# Substitutions in a minibinder against an Archangium SRPBCC domain-containing protein

Target, an SRPBCC domain-containing protein from Archangium sp.: MSARLLETSWILIDAPADVVWSTLTDFASHRTWDSYVVTWEGEAKVGSRMKLVAMADRRREFKPVVTEVVPARLLRYEHRVLGGVVLRAEHEMIIEPDDGAARCRFIQRERFSGLAVPFAWKAITSSAGPGFERMNRELKTEAEKRFRKP

Starting binder: DDEVVVVVEVEDDDPNSVVVTIYVYDENGNPVVLRYRIYYEDGDDGDPEYYRRIYRALKEIAEILERLLGGNYTEEVEEFLDFLEFVEEDLQ

Predicted complex (target, then binder):
Amino acid sequence: MSARLLETSWILIDAPADVVWSTLTDFASHRTWDSYVVTWEGEAKVGSRMKLVAMADRRREFKPVVTEVVPARLLRYEHRVLGGVVLRAEHEMIIEPDDGAARCRFIQRERFSGLAVPFAWKAITSSAGPGFERMNRELKTEAEKRFRKP
Amino acid sequence: DDEVVVVVEVEDDDPNSVVVTIYVYDENGNPVVLRYRIYYEDGDDGDPEYYRRIYRALKEIAEILERLLGGNYTEEVEEFLDFLEFVEEDLQ
């Protein structure tokens, strides 16, 4: 089975990468500004299991495991259904700082594999894609707010 | 409080199928072993019957797990059942 990729557009955030990172990884605060991931519990630490509650077409709960952390650059985590046989979803939050400026670009990517992907692809992408885009805009708003009023 | 353990293994030894083996261990460590071969074909993208075969195999596995566990599901099994329910809306 080949993997399938869902990614957002890049969004320009007028805040430094470290502010975007601290905003993103302030997981408890997401309930106050993030309308897609309305609950986020856990740590940005490789091997830790997180809890995410997403408001897509309906409320959906995920408990992914963090697989990579590069501060101010990358948070990667993965979710598995029946050990990944049915579904494996690897999600990346990527920050690219803009050369010397107090701004950066941000994108989300998620790679899906497993037996269910061919028949579940439409359901997965229609529920997650718009949500990821909305979260990107809200992260931009919150990070820029924190940067202006430290 | 029965502590049932479910282990899922995948064997990809054939280009046209995959074998899924499910071990359900009772409180004494005795396994019930379920073994399924799920067939697929290259180039069948968009074939509704191909997708329905995979879905039916997964539903059969879910039904067997429900019977073996008697409603006492592990977190992994609950996630699997929830995922199948999520997908079912789009297969029609």

All structures and effects on binding described here were predicted computationally, not measured at the bench.

## I38H/Y51F/E75A

In the starting binder, I38 grazed target L115, Y51 lay against target P118 and F119, and E75 formed a salt bridge with target K63. The mutant ranked lower and could not be placed reliably. Losing the charge pair may have contributed, but the three effects were inseparable.

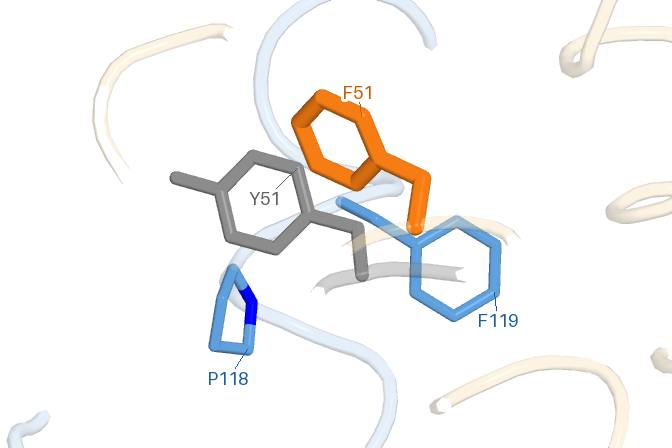
Y51F beside target P118 and F119, with the old side chain gray, the new one orange and target residues blue. In every panel, a dashed line is a polar contact in that particular model; the text goes by what most predictions agree on, which may be fewer bonds.

## V20L/D90Y

Strand residue V20 touched target V85, while D90, in the second helix, contacted target A123 and hydrogen-bonded to its backbone. This mutant scored above the starting design and became the incumbent. L20 reached target L115, and Y90 covered target A123 and S126 while hydrogen-bonding to target D57. Both larger side chains plausibly buried more surface.

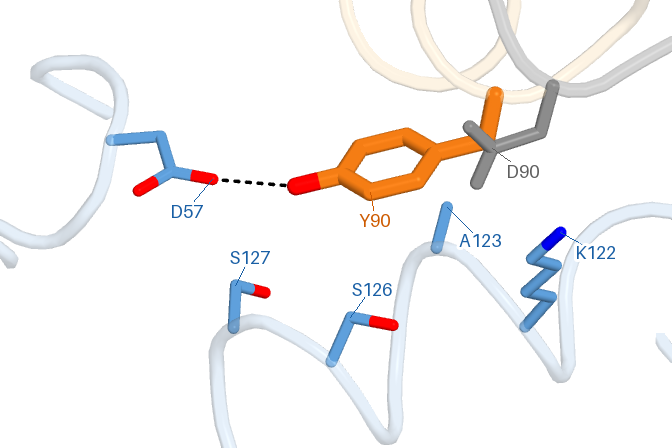
D90Y with target D57, K122, A123, S126 and S127.

## F80S/E85D

In the second helix, F80 rested on target V81, L82 and V86, and E85 brushed target R58. By the model, the mutant was far less likely to bind. No dependable complex emerged, probably because a small, polar serine could not cover that hydrophobic patch.

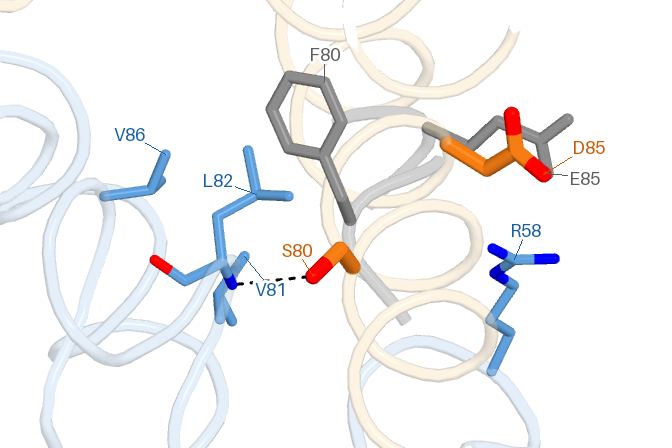
F80S/E85D with target R58, V81, L82 and V86.

## I54N/E89P

I54, in the first helix, contacted target L115 and F119, and E89 paired with target R58. The mutant ranked level with the incumbent and was not kept. N54 retained only target F119, P89 made no lasting contact, and binder Y40 picked up target L115. The salt bridge seemed dispensable, perhaps because it lay near the fraying end of a helix.

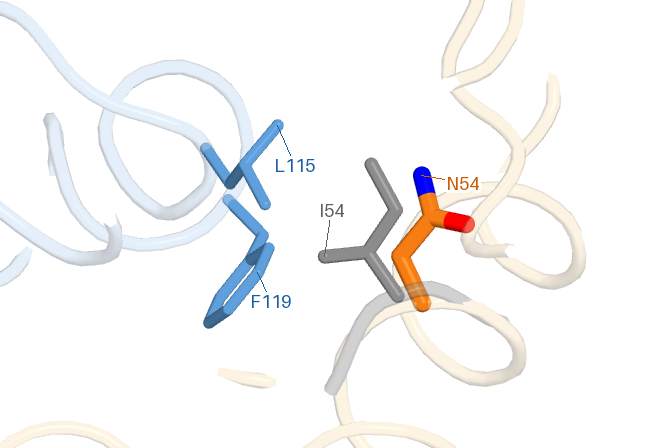
I54N with target L115 and F119.

## F86L/E89R/L91F

Near the binder's C-terminus, F86 met target R60, A123 and S127, E89 bridged to target R58, and L91 touched target F119. The mutant scored below the incumbent. F91 stayed on target F119, but L86 and R89 disengaged, and binder Y90 lost its hydrogen bond. Leucine may have lacked the ring's reach, and R89 may have been repelled by the target arginine.

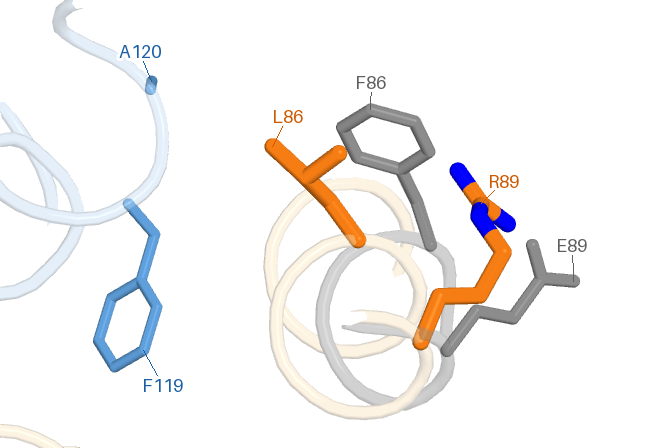
F86L/E89R with target F119 and A120, the old binder laid onto the new pose.

## Y50N/F86T/E89K

Y50 leaned on target P118, F86 lay among target R60, A123 and S127, and E89 complemented target R58. The ranking fell far lower, with no credible docking. Removal of two aromatic rings and a charge reversal were all possible causes.

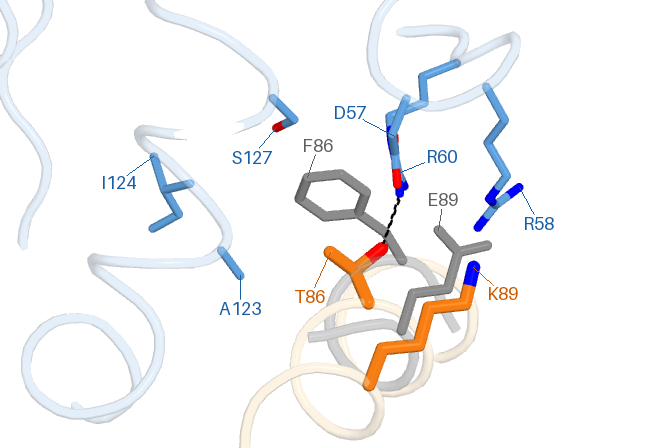
F86T/E89K with target D57, R58, R60, A123, I124 and S127.

## E75D/F80T/F86R

These substitutions changed E75, the partner of target K63, and the rings of F80 and F86, centered on target V81 and A123 respectively. The mutant scored far below the incumbent. Its placement was uncertain, consistent with stripping hydrophobic anchors from the second helix and introducing a positive charge near target R60.

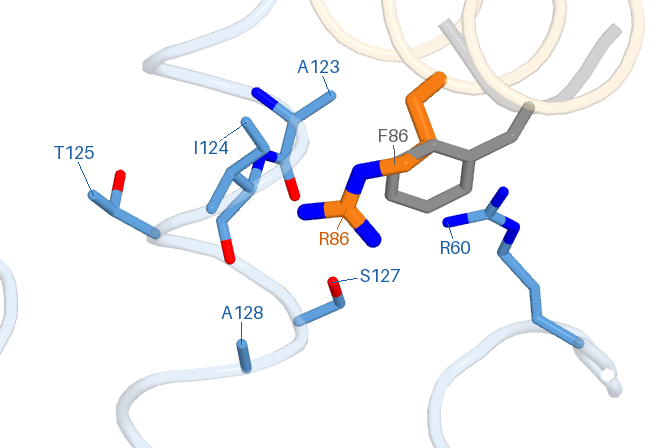
F86R laid onto the earlier design's pose, with target R60, A123, I124, T125, S127 and A128.

## I54Y/L58K/E79S

I54 and L58 shared target F119, also touching target L115 and V86 respectively, while E79 skimmed target K63 and H79 to V81. Binding was far less likely by the model, which found no convincing arrangement. Lysine in a nonpolar site was a plausible culprit, although the bulky tyrosine could also have interfered.

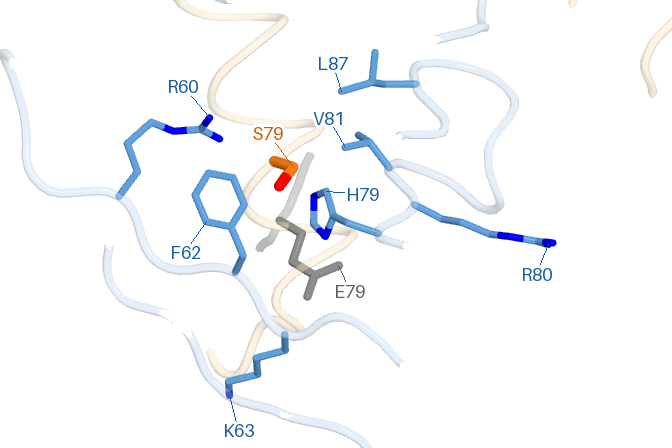
E79S laid onto the earlier design's pose, with target R60, F62, K63, H79, R80, V81 and L87.

## V4G/V8A/L58M

In the first strand, V4 had no regular partner and V8 touched target L82 and V85; L58 contacted target V86 and F119. The mutant ranked higher and was carried forward. G4 remained uninvolved and A8 kept only target V85. M58 spanned target L115 and F119, and binder L84 joined it on the latter. Flexible methionine may have fitted better, though its contribution was not isolated.

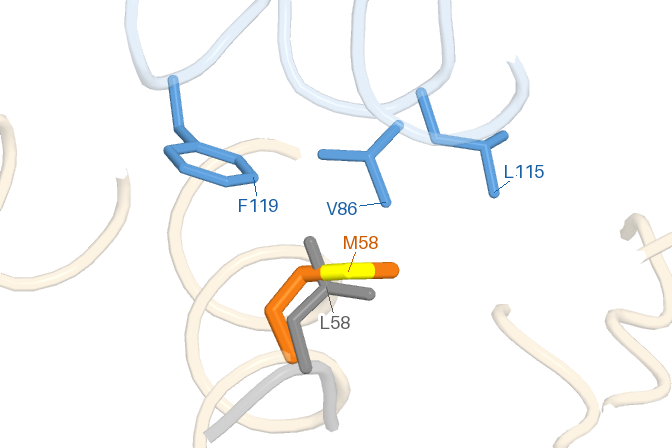
L58M with target V86, L115 and F119.

## V6I/I54A/E79R

V6 lightly met target L82, I54 sat against target L115 and F119, and E79 bordered target K63, H79 and R80. This combination ranked lower. The binder shifted toward the target's N-terminus, losing the E75 salt bridge and F55-position packing by Y55. I6 stayed marginal, A54 kept only target F119, and R79 disengaged, possibly repelled by the basic target residues nearby.

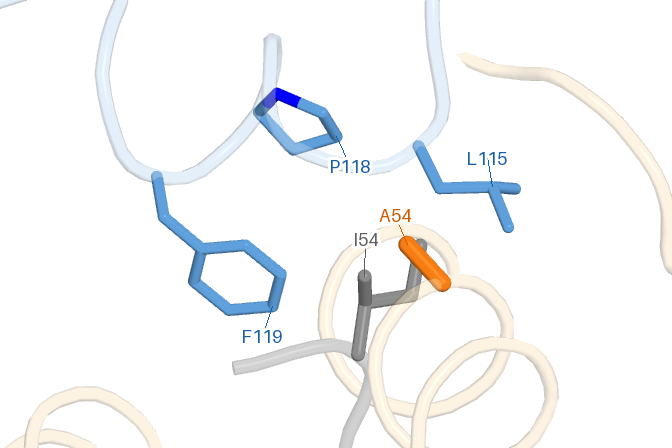
I54A with target L115, P118 and F119.

## M58V/E79H/L84I

M58 and L84 both contacted target F119, M58 also reached target L115, and E79 fringed target K63, H79 and R80. The mutant scored far below the incumbent and yielded no trustworthy complex. Beta-branched valine and isoleucine suit helices less well and may have disturbed packing around target F119.

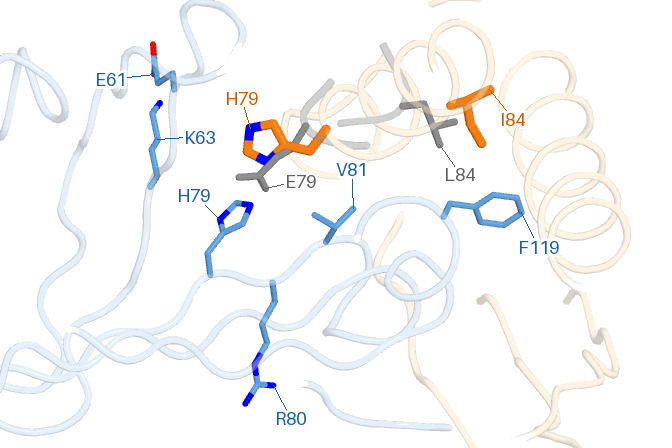
E79H/L84I with target E61, K63, H79, R80, V81 and F119.

## V6A/L20M/E85Y

V6 grazed target L82, L20 now rested on target V85, and E85 paired with target R58. The model judged binding about equally likely, so the incumbent stayed. A6 remained peripheral and M20 added target L115, but Y85 only brushed target R58, and binder D82 lost its salt bridge to target R60. Gains and losses may have canceled.

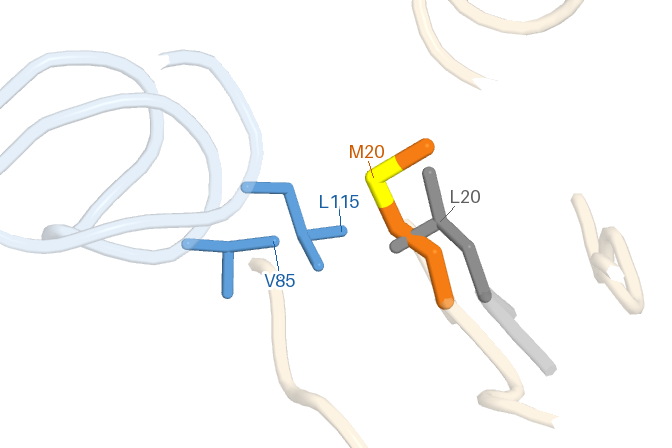
L20M with target V85 and L115.

## Y50W/Y90F

Y50 touched target P118, and Y90 contacted target D57, A123 and S126, hydrogen-bonding to the aspartate. The mutant scored on a par with the incumbent, which was retained. W50 kept the proline contact and F90 lay on target K122 and A123, while binder D82 lost its salt bridges. The ring at position 90 appeared to matter more than its hydroxyl.

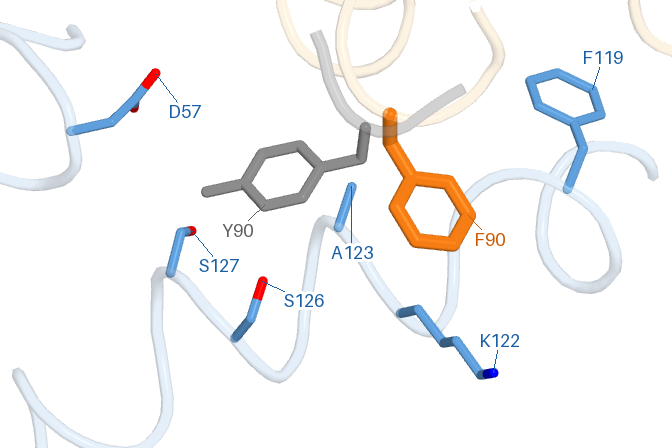
Y90F with target D57, F119, K122, A123, S126 and S127.

## Y51N/Y55F/L91Y

All three original residues approached target F119, L91 only lightly, and Y51 also touched target P118. More likely to bind by the model, this mutant became the incumbent. N51 and F55 preserved their contacts, and Y91 hydrogen-bonded to the backbone of target F119. That bond may have helped, although binder Y90 gave up its own to target D57.

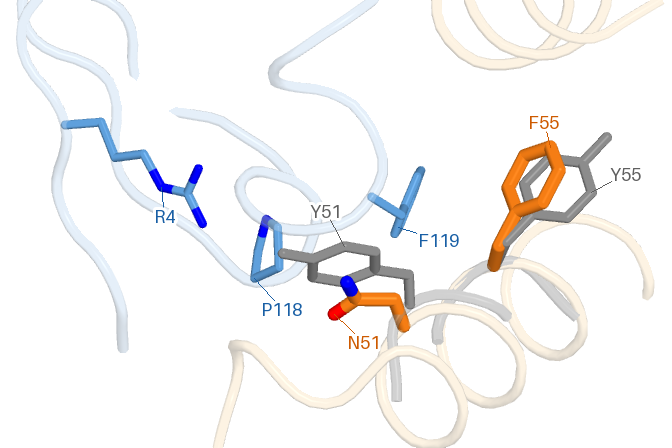
Y51N/Y55F with target R4, P118 and F119.

## N51Y/E79Q/V87L

N51 contacted target P118 and F119, E79 skirted the strand around target H79, and V87 nestled against target F119 and A120. The mutant ranked lower. Y51 and L87 kept the same partners and Q79 settled on target H79, but binder F83 and F86 lost target A120 and S127 respectively. The larger leucine may have pushed the helix away, or the return to tyrosine may have been costly.

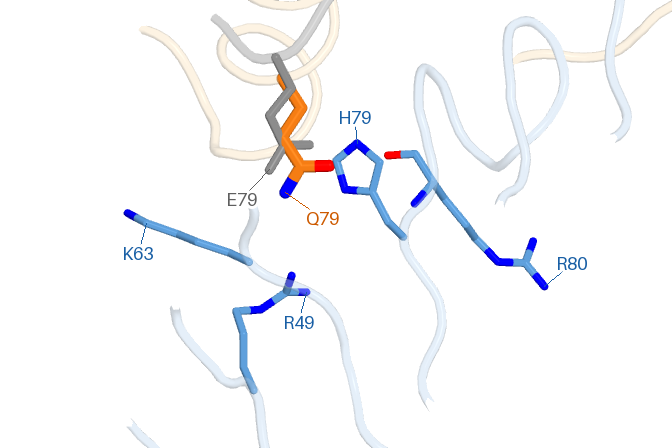
E79Q with target R49, K63, H79 and R80.

## L20W/D45S

L20 had only a glancing contact with target V85, and loop residue D45 hydrogen-bonded to target S2. The pair scored below the incumbent. S45 moved to target P118, and W20 covered target V85, V86 and L115, the last two of which binder M58 lost. Tryptophan may simply have crowded out the methionine.

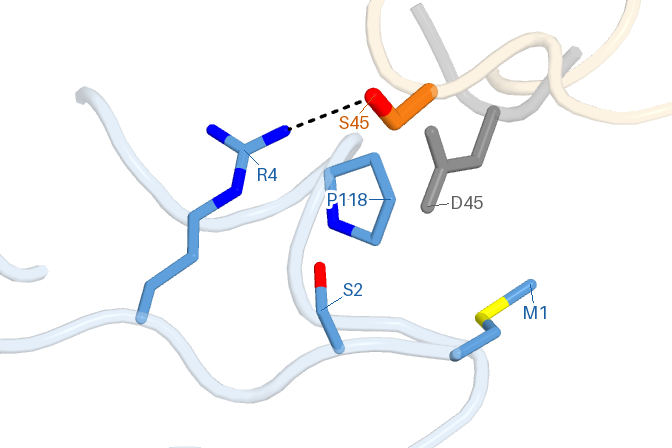
D45S with target M1, S2, R4 and P118.

## I22L/E41V/I54N

Strand residue I22 grazed target L82, loop residue E41 had no consistent partner, and I54 touched target F119. The mutant ranked higher and was adopted. The substituted positions kept their contact patterns, leaving the gain largely unexplained. Nearby, binder V18 and L20 engaged target L115, while F83 lost target V81.

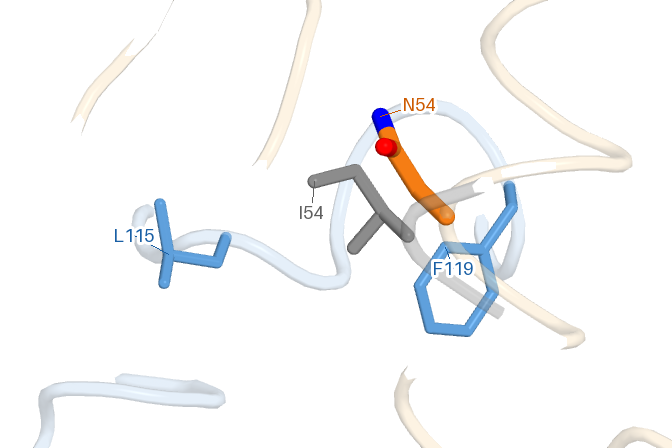
I54N with target L115 and F119.

## The resulting design

The best design carried V4G/V8A/V20L/I22L/E41V/Y51N/I54N/Y55F/L58M/D90Y/L91Y. It ranked far higher than the start, with a confidently predicted interface.

Final binder: DDEGVVVAEVEDDDPNSVVLTLYVYDENGNPVVLRYRIYYVDGDDGDPEYNRRNFRAMKEIAEILERLLGGNYTEEVEEFLDFLEFVEEYYQ

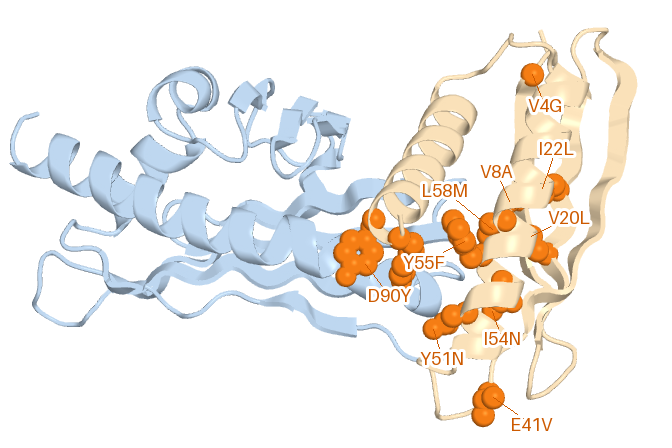
The whole final complex, with the target pale blue, the binder pale orange and side chains differing from the start as orange spheres.

## What the predictions favored

The predictions favored a hydrophobic core centered on the binder's second helix. F80 covered target V81, L82 and V86; F83 met target V86, L87, A116 and A120; and F86 lay between the target's R58/R60 and A123/I124. Every mutant replacing F80 or F86 ranked lower, although each also carried other substitutions. Position 90 suited an aromatic ring against target A123.

Target F119 was surrounded by binder N51, N54, F55, M58 and V87. Position 58 favored a flexible hydrophobic side chain, whereas 51 and 54 accepted asparagine. N51 and Y91 added hydrogen bonds to the target backbone. On the binder's sheet, small to medium aliphatic residues at 8, 10, 18, 20 and 38 covered target V85 and L115.

Acidic residues suited the rim, with binder E75 pairing with target K63, and D82 and E89 with the target's R58/R60 patch, though E89 appeared expendable. With the caution that no substitution was tested alone, the predictions argued against polar or smaller residues at binder positions 80 and 86, lysine or valine at 58, tryptophan at 20, and positive charges at 79, 86 or 89, facing the target's basic residues.